The target was a gliding motility protein from Bacteroidota.

Target sequence: MKNKFIIAGASLLLSLPSFSQDAKAKEILDAVSSKTKAYKSFKTDFTYTMENKTEKINEKQTGTLISKGNKFHLVLAGQEVFSDGKAIYTYIKEANEMQINAIPSDAESDETISPNNIFTMYEKGFKYKYENEEKTEGKTMHIINLYPVKPKEKSYHTITLTIDAAAKQINKIKISGKDGTIFTYQVKTFEPDFTVEDSKFTFNKTKYPKAEIVDLRE

Starting minibinder, 69 residues: SSEEKMLAYILLLLEYLVDELEKILEDLEKNPDMSEEEQEEFIEKRMEEFIKDMKAQAKFHIEKFLEEQ

Backbone model:
């Protein structure tokens, strides 16, 4: 009996106009994605902030990401994470420990946002909305909001992208958490086609003397 | 305009609601042995969780709308 009321209610709501993907936002994001993917490699320096006024949290750190195809090398807060495209290696300096993880499936990578995927995560799993245009230091910036398609599974409700219009590059990523915590990645520098040797992404045990190896792939 | 942004947000919320209702229906169809009482409790719990998840987002957009007035 009551299931019929829910079915009837859902059917009525389906007749409402839907929130369509914003064509302007999608066009901008596709251009950014295409331009970034055309680079053989890139290096970006950024600041990371975590703020929560209620919990009185205000933390700021710097990080560097080097990306080359499916390989990456990340340093943030003294922690080092890298991948040769076959596994992910996380060096925990305080414990002198190297953790080895498998590459997440597409479904698993859609579930988390991390510094190593922050500049590509916007490409799927979101509804987009163009918000406004701003001028910052004489540069035109596009402001685009992202809303997760599966909001229940996320710890955040909104991602706000600031995009340098002329460069077609992400300038800032703000993640608004459901608990009031705001995470911000602010790009400081971006070096397209950065020359880097593949050894940057390869685990070399001699670079981590006496490190405990914890293989989590099993 | 700020009104256009608020309307777009309201439509987003409605789409989220429809998506949750469709998923609830799908989950009920996958568990046909539930009693009527179990179905009512399941629906109520899912709707409470949905509303809780939407509150922070709703507050965020309402605050932005008021700032633009």
């Amino acid at each position: 009996m009551k299931n019929k009321f829910i079915i009837a209610g859902a059917s009525l709501l389906l007749s409402l106009p839907s929130f369509s993907q914003d064509a302007k936002a999608k066009e901008i994001l596709d251009a950014v994605s295409s331009k970034t993917k055309a680079y053989k490699s890139f290096k970006t320096d950024f600041t990371y902030t975590m703020e929560n006024k209620t919990e009185k949290i205000n933390e700021k750190q710097t990080g560097t990401l080097i990306s080359k195809g499916n390989k990456f090398h990340l340093v943030l807060a003294g922690q080092e994470v890298f991948s040769d495209g076959k596994a992910i290696y996380t060096y925990i300096k305080e414990a002198n420990e190297m953790q080895i993880n498998a590459i997440p499936s597409d479904a698993e990578s859609d579930e988390t946002i991390s510094p190593n995927n922050i500049f590509t995560m916007y490409e799927k799993g979101f509804k987009y909305k163009y918000e406004n245009e701003e001028k910052t230091e004489g540069k035109t910036m596009h402001i685009i909001n992202l809303y997760p398609v599966k909001p229940k599974e996320k710890s955040y409700h909104t991602i706000t992208l600031t995009i340098d219009a002329a460069a077609k590059q992400i300038n800032k990523i703000k993640i608004s958490g459901k608990d009031g915590t705001i995470f911000t990645y602010q790009v400081k520098t971006f070096e397209p086609d950065f020359t880097v040797e593949d050894s940057k992404f390869t685990f070399n045990k001699t670079k981590y003397p006496k490190a405990e190896i914890v293989d989590l792939r099993e | 305009s700020s009104e256009e942004k608020m309307l777009a947000y309201i439509l987003l919320l409605l789409e989220y609601l429809v998506d949750e209702l469709e998923k609830i229906l799908e989950d009920l169809e996958k568990n046909p042995d539930m009693s009527e009482e179990e179905q009512e409790e399941f629906i109520e719990k899912r709707m409470e969780e949905f509303i809780k998840d939407m509150k922070a987002q709703a507050k965020f957009h309402i605050e932005k709308f008021l700032e633009e007035q």

All structures and binding changes here came from computer predictions, and none was measured.

## Trial 1: Ala8 to Asp

Ala8, on the binder's first helix, rested against the target's Lys129. Swapping it for Asp left predicted affinity about the same, so the starting design remained the parent, the base for further swaps. Asp8 formed a salt bridge with Lys129, but such a pairing may only repay the cost of pulling charged groups away from water.

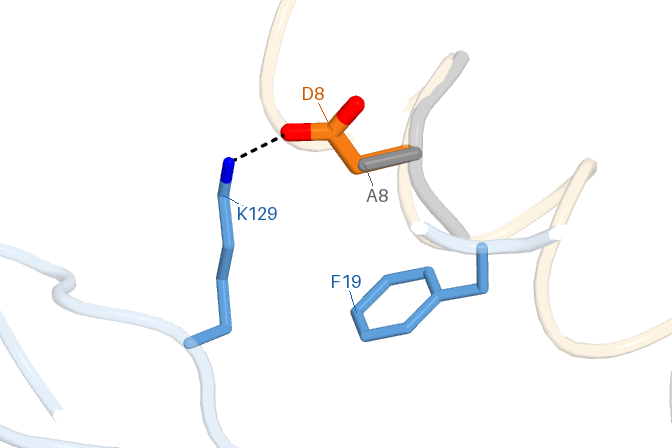
Ala8 to Asp near target Phe19 and Lys129, with the old side chain gray, the new one orange and target residues blue. The close-ups each come from a single predicted structure, whose polar contacts are dashed; the text counts only contacts that most of the models share.

## Trial 2: Lys23 to Glu, Leu25 to Gln

Farther along helix 1, Lys23 had no steady partner, while Leu25 lay against target Ile7. Predicted affinity was higher with both swapped, and this variant became the parent. Glu23 formed a salt bridge with target Lys152, and Gln25 kept the Ile7 contact. Reversing the charge near a lysine plausibly helped, though neither swap was tested alone.

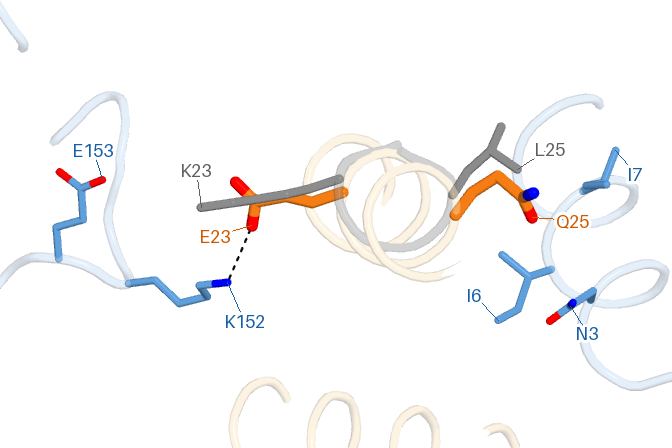
Lys23 to Glu and Leu25 to Gln, with target Ile6, Ile7 and Lys152.

## Trial 3: Ala8 to Asp

In the new parent, Ala8 only grazed target Phe19. Asp again made no appreciable difference to predicted affinity and was dropped. The salt bridge to target Lys129 reappeared, suggesting that it was easy to form but worth little in either background.

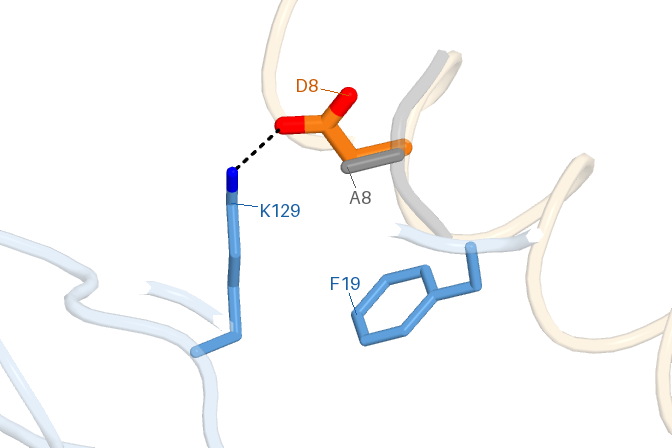
Ala8 to Asp beside target Phe19 and Lys129.

## Trial 4: Ile43 to Asn, Lys64 to Ala

On helix 2, Ile43 leaned on target Ile6, and Lys64 sat near the like charge of target Lys174. Together, the swaps were expected to reduce affinity, so the parent stayed. Asn43 hydrogen-bonded to target Asn3, while Ala64 had no lasting contact. Losing the hydrophobic contact between the isoleucines may have outweighed both the new bond and any relief from repulsion.

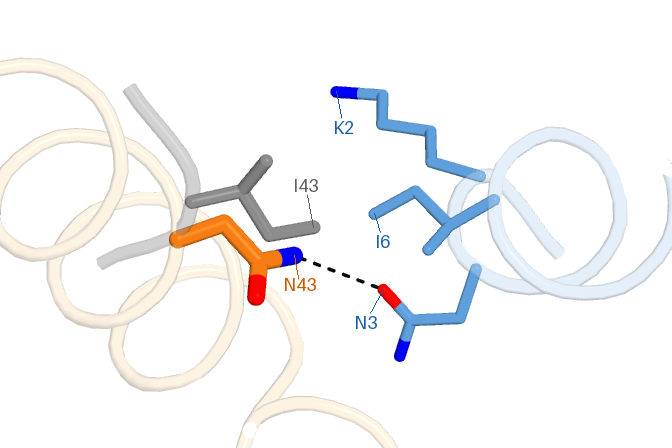
Ile43 to Asn, with target Lys2, Asn3 and Ile6.

## Trial 5: Leu11 to Gln, Ala56 to Pro

Leu11 on helix 1 brushed target Pro17 and Phe19, and Ala56 on helix 2 just reached target His157 and Lys178. The pair gave higher predicted affinity and was carried forward. Gln11 hydrogen-bonded to target Ser18, and Pro56 settled against Lys178. Either firmer contact could have helped, even though proline usually strains a helix.

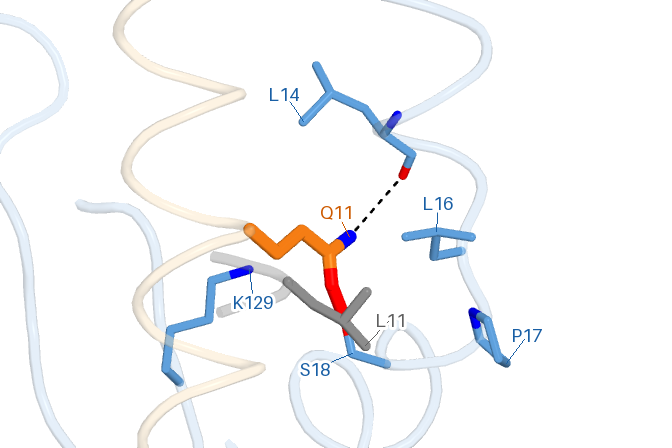
Leu11 to Gln, with target Leu16, Pro17 and Ser18.

## Trial 6: Leu12 to Glu

Leu12, on helix 1, nestled against Lys127, Lys129 and Tyr147 on the target's strands. With Glu there, predicted affinity was far lower, and the parent kept Leu. Glu12 touched the same residues and added a salt bridge to Lys127. Lysine stems and a tyrosine ring offer a largely nonpolar surface, so partly burying a charge there probably cost more than the bridge returned.

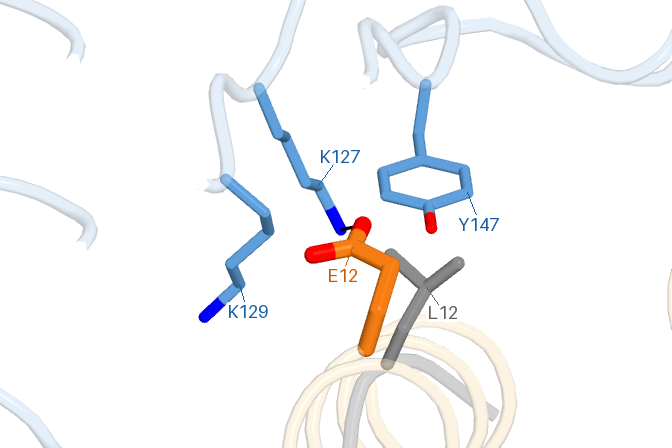
Leu12 to Glu among target Lys127, Lys129 and Tyr147.

## Trial 7: Tyr16 to Ile

One helical turn along, Tyr16 contacted target Lys127, Tyr147, Pro148 and Pro151, and hydrogen-bonded to the Pro148 backbone. The swap was expected to reduce affinity sharply and was discarded. Of those partners, Ile16 retained only Lys127. Isoleucine lacks both the ring's reach and its hydroxyl group, which likely explains the loss.

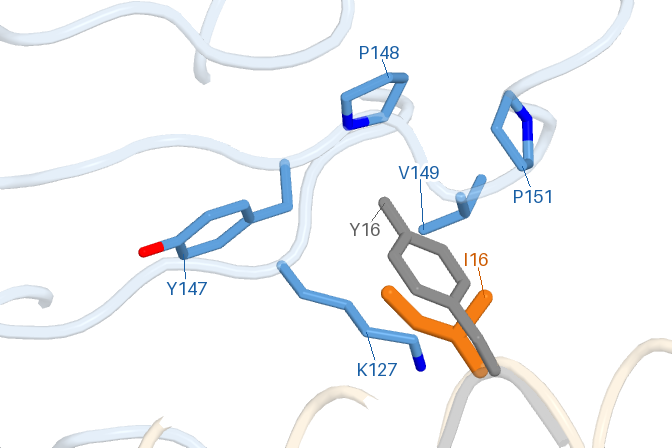
Tyr16 to Ile, with target Lys127, Tyr147, Pro148 and Pro151.

## Trial 8: Leu12 to Trp

This trial put the largest side chain where Leu12 met target Lys127, Lys129 and Tyr147. Predicted affinity came out far lower, leaving the parent in place. The variant could not be positioned reliably on the target, so its contacts offered no explanation. Tryptophan may simply have been too bulky.

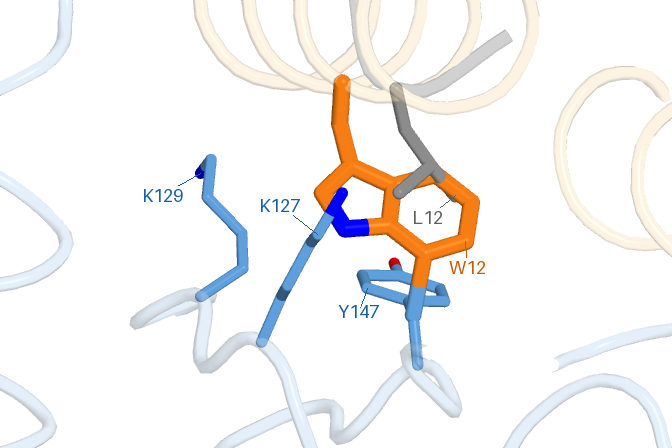
Leu12 to Trp, with target Lys127, Lys129 and Tyr147.

## Trial 9: Pro56 to Trp, Gln57 to Trp

Pro56 rested on target Lys178, while Gln57 lay against target Tyr147 and His157 and hydrogen-bonded to the His157 backbone. The double swap had much lower predicted affinity and was not kept. Trp56 still met Lys178 and Trp57 still met Tyr147, but the backbone bond vanished, as did binder Asp53's salt bridge to Lys178. Adjacent large rings may have crowded this stretch of helix 2.

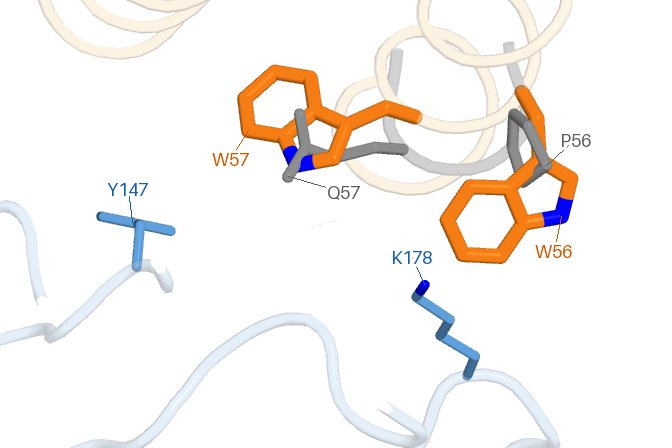
Pro56 to Trp and Gln57 to Trp near target Tyr147 and Lys178, with the old binder laid onto the new pose.

## Trial 10: Leu12 to Phe

Here a flat hydrophobic ring replaced the leucine that touched target Lys127, Lys129 and Tyr147. It was expected to reduce affinity greatly, so Leu12 stayed. Phe12 reached the same residues, but binder Glu15 lost its salt bridge to Lys129 and binder Tyr16 lost touch with Lys127. The site apparently depended on leucine's size and shape as well as its hydrophobicity.

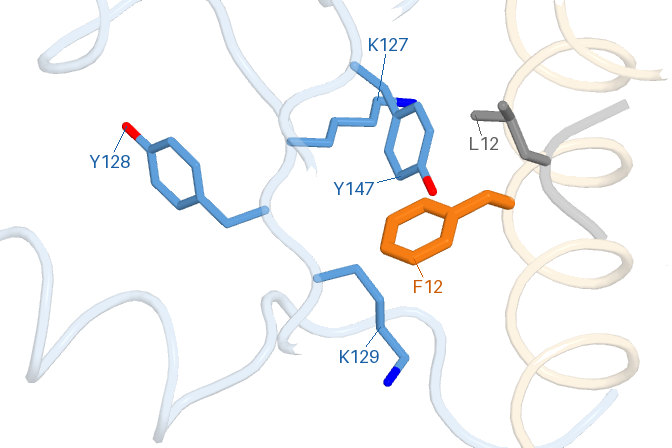
Leu12 to Phe beside target Lys127, Tyr128, Lys129 and Tyr147.

## Trial 11: Pro56 to His, Lys64 to His

In this parent, Pro56 sat against target Lys178 and Lys64 formed a salt bridge with target Glu131. Predicted affinity was far lower with the histidines, and both were dropped. His56 hydrogen-bonded to the Lys178 backbone, while His64 only skimmed target Ser176. The binder also shifted, taking its Leu12 off target Lys127 and Lys129. That shift or the lost bridge could have been responsible.

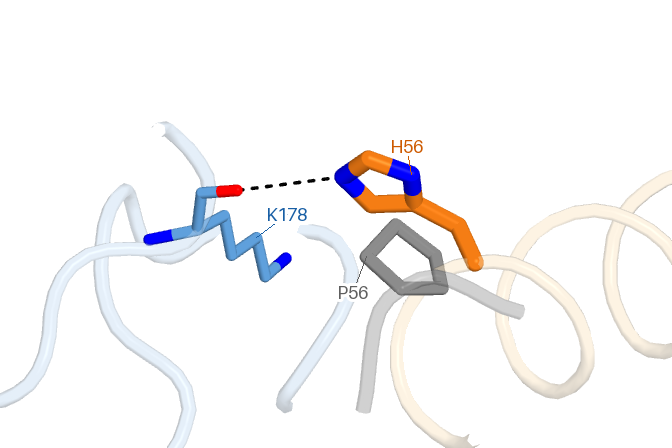
Pro56 to His near target Lys178, with the old binder laid onto the new pose.

## Trial 12: Leu14 to Trp, Glu15 to Val

On helix 1, Leu14 lightly touched target Leu13, while Glu15 formed salt bridges with target Lys127 and Lys129 and sat near target Asp22. Much lower predicted affinity ruled out the pair. Trp14 lay against target Leu13 and Leu16 and hydrogen-bonded to the Leu13 backbone, and Val15 met target Ser18 and Phe19. These gains seemingly could not replace the salt bridges and nearby packing lost at the lysines, though neither swap was isolated.

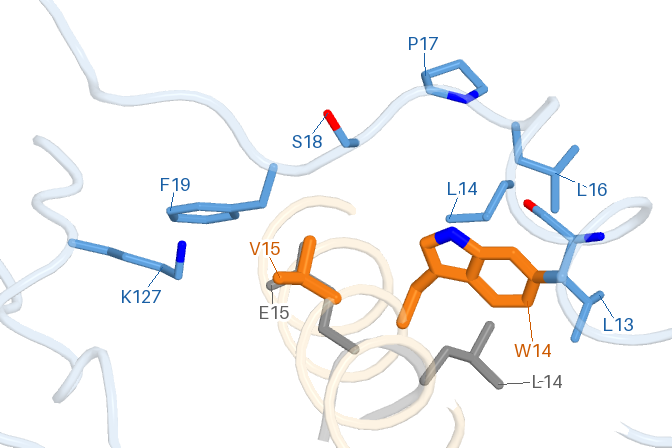
Leu14 to Trp and Glu15 to Val, with target Leu13, Leu16, Ser18, Phe19 and Lys127.

## Trial 13: Glu20 to Trp

Glu20, on helix 1, formed a salt bridge with target Lys152. Predicted affinity held roughly steady after the swap, and the parent was retained. Trp20 found no consistent partner. The bridge may have been dispensable because binder Glu23 could also pair with Lys152, or because a new one linked binder Lys5 to target Glu131.

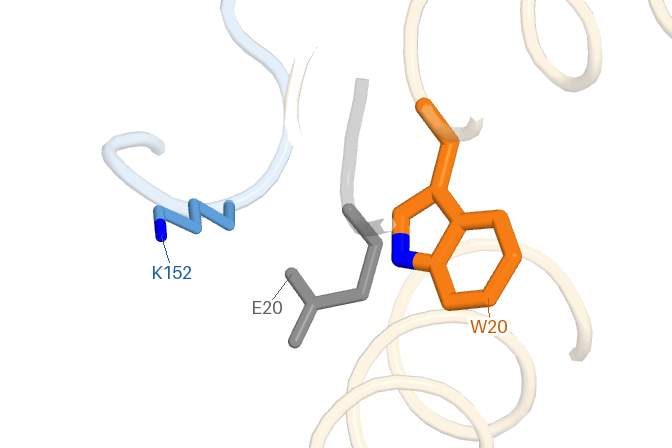
Glu20 to Trp beside target Lys152.

## Trial 14: Gln57 to Gly

This swap removed the side chain of Gln57, which touched target Tyr147 and His157 and hydrogen-bonded to the latter's backbone. It was expected to enhance affinity, and the variant became the parent. Gly57 scarcely reached His157, but binder Asp53 now pressed against target Lys178, and binder His61 hydrogen-bonded to target Thr158. Less bulk may have let helix 2 seat more comfortably, despite glycine's usual cost to helix stability.

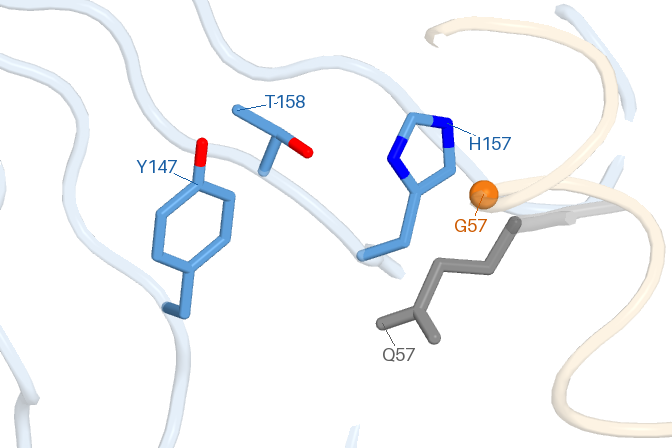
Gln57 to Gly, with target Tyr147, His157 and Thr158.

## Trial 15: Gln25 to Met

Gln25 lay against Ile7, in a helix near the start of the target chain. Methionine left predicted affinity essentially unchanged and was not adopted. Met25 touched target Ile6 instead, which looked like an even trade between neighboring contacts.

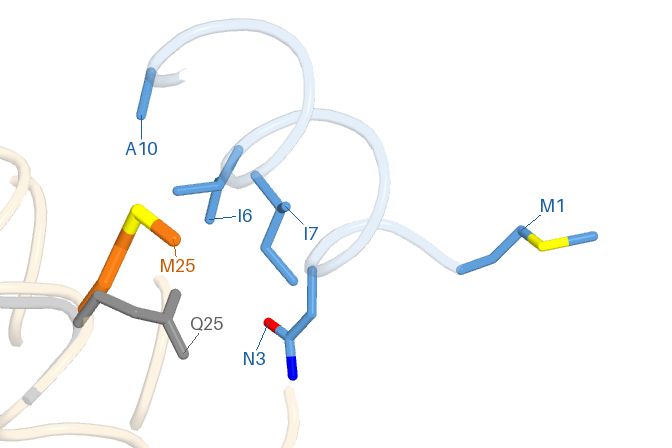
Gln25 to Met, with target Ile6, Ile7 and Ala10.

## Trial 16: Leu12 to Ala, Phe60 to Ser

Leu12 now contacted target Phe19 and Tyr147, while Phe60 on helix 2 covered target His157 and Ser176. Shrinking both was expected to reduce affinity severely, so the parent stood. No dependable binding arrangement emerged for the variant. Stripping hydrophobic surface from both helices was a likely cause, with each swap's share unknown.

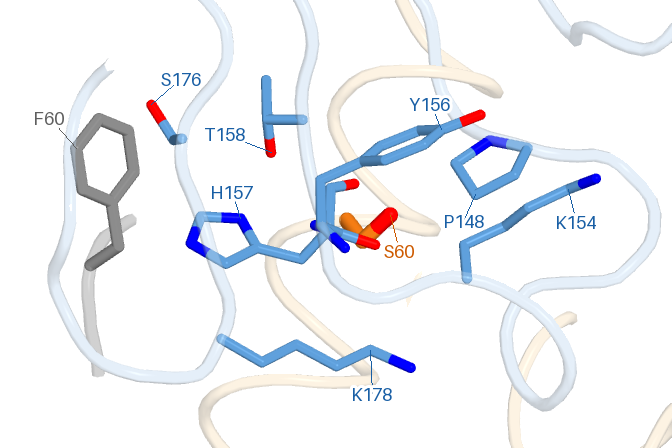
Phe60 to Ser near target His157, Ser176 and Lys178, with the variant laid onto the parent's pose.

## Trial 17: Asp53 to Trp, Gly57 to Leu

Asp53 lay against target Lys178 and formed a salt bridge with it, while Gly57 made only glancing contact with target His157. Predicted affinity was far lower after the swaps, and neither was kept. Trp53 turned to target Pro151 and Lys152, and Leu57 met target Tyr147 and His157. The salt bridge was gone, along with binder His61's bond to target Thr158, suggesting that the added bulk displaced more useful interactions.

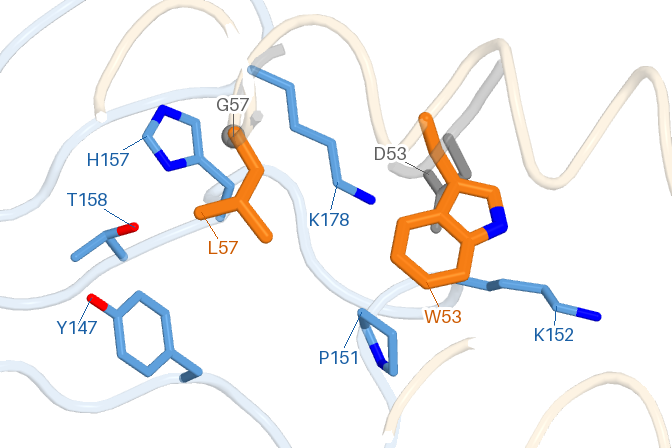
Asp53 to Trp and Gly57 to Leu, with target Tyr147, Pro151, Lys152, His157 and Lys178.

## What this target wants

The best design came from trial 14, with far higher predicted affinity than the start and a confidently modelled interface. It carried Leu11 to Gln, Lys23 to Glu, Leu25 to Gln, Ala56 to Pro and Gln57 to Gly.

Final sequence: SSEEKMLAYIQLLLEYLVDELEEIQEDLEKNPDMSEEEQEEFIEKRMEEFIKDMKPGAKFHIEKFLEEQ

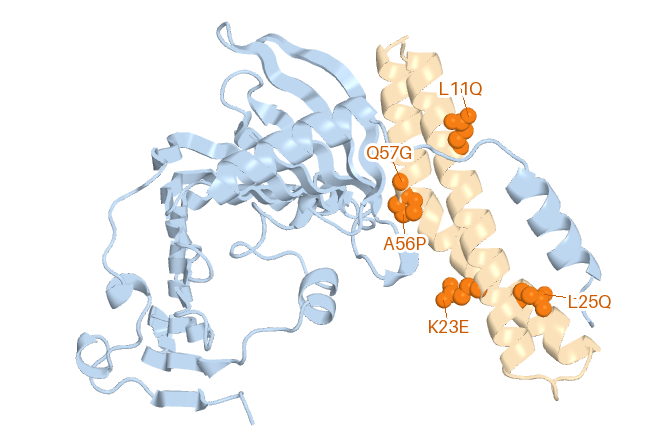
The final complex, with the target pale blue, the binder pale orange and side chains that differ from the start as orange spheres.

The predictions most clearly favored leucine at binder position 12, against target Phe19 and Tyr147, and tyrosine at 16, reaching target Pro151 and the Pro148 backbone. Paired swaps gave less direct support to acidic side chains at 15, 23 and 53, facing target Lys127, Lys152 and Lys178 respectively. The same caution applied to the binder's hydrophobic Ile43 and Phe60, against target Ile6 and His157, and to its polar Gln11 and compact Pro56. Binder position 57 did best as glycine, while 8, 20 and 25 tolerated the single swaps tried.

The predictions disfavored a negative charge or an aromatic ring at binder position 12, a shorter side chain at 16, and combinations that added bulk at 53, 56 or 57. A new salt bridge was not enough on its own: the favored designs fitted the surface around target Tyr147 and His157 without crowding it, and placed their acidic groups toward the surrounding lysines.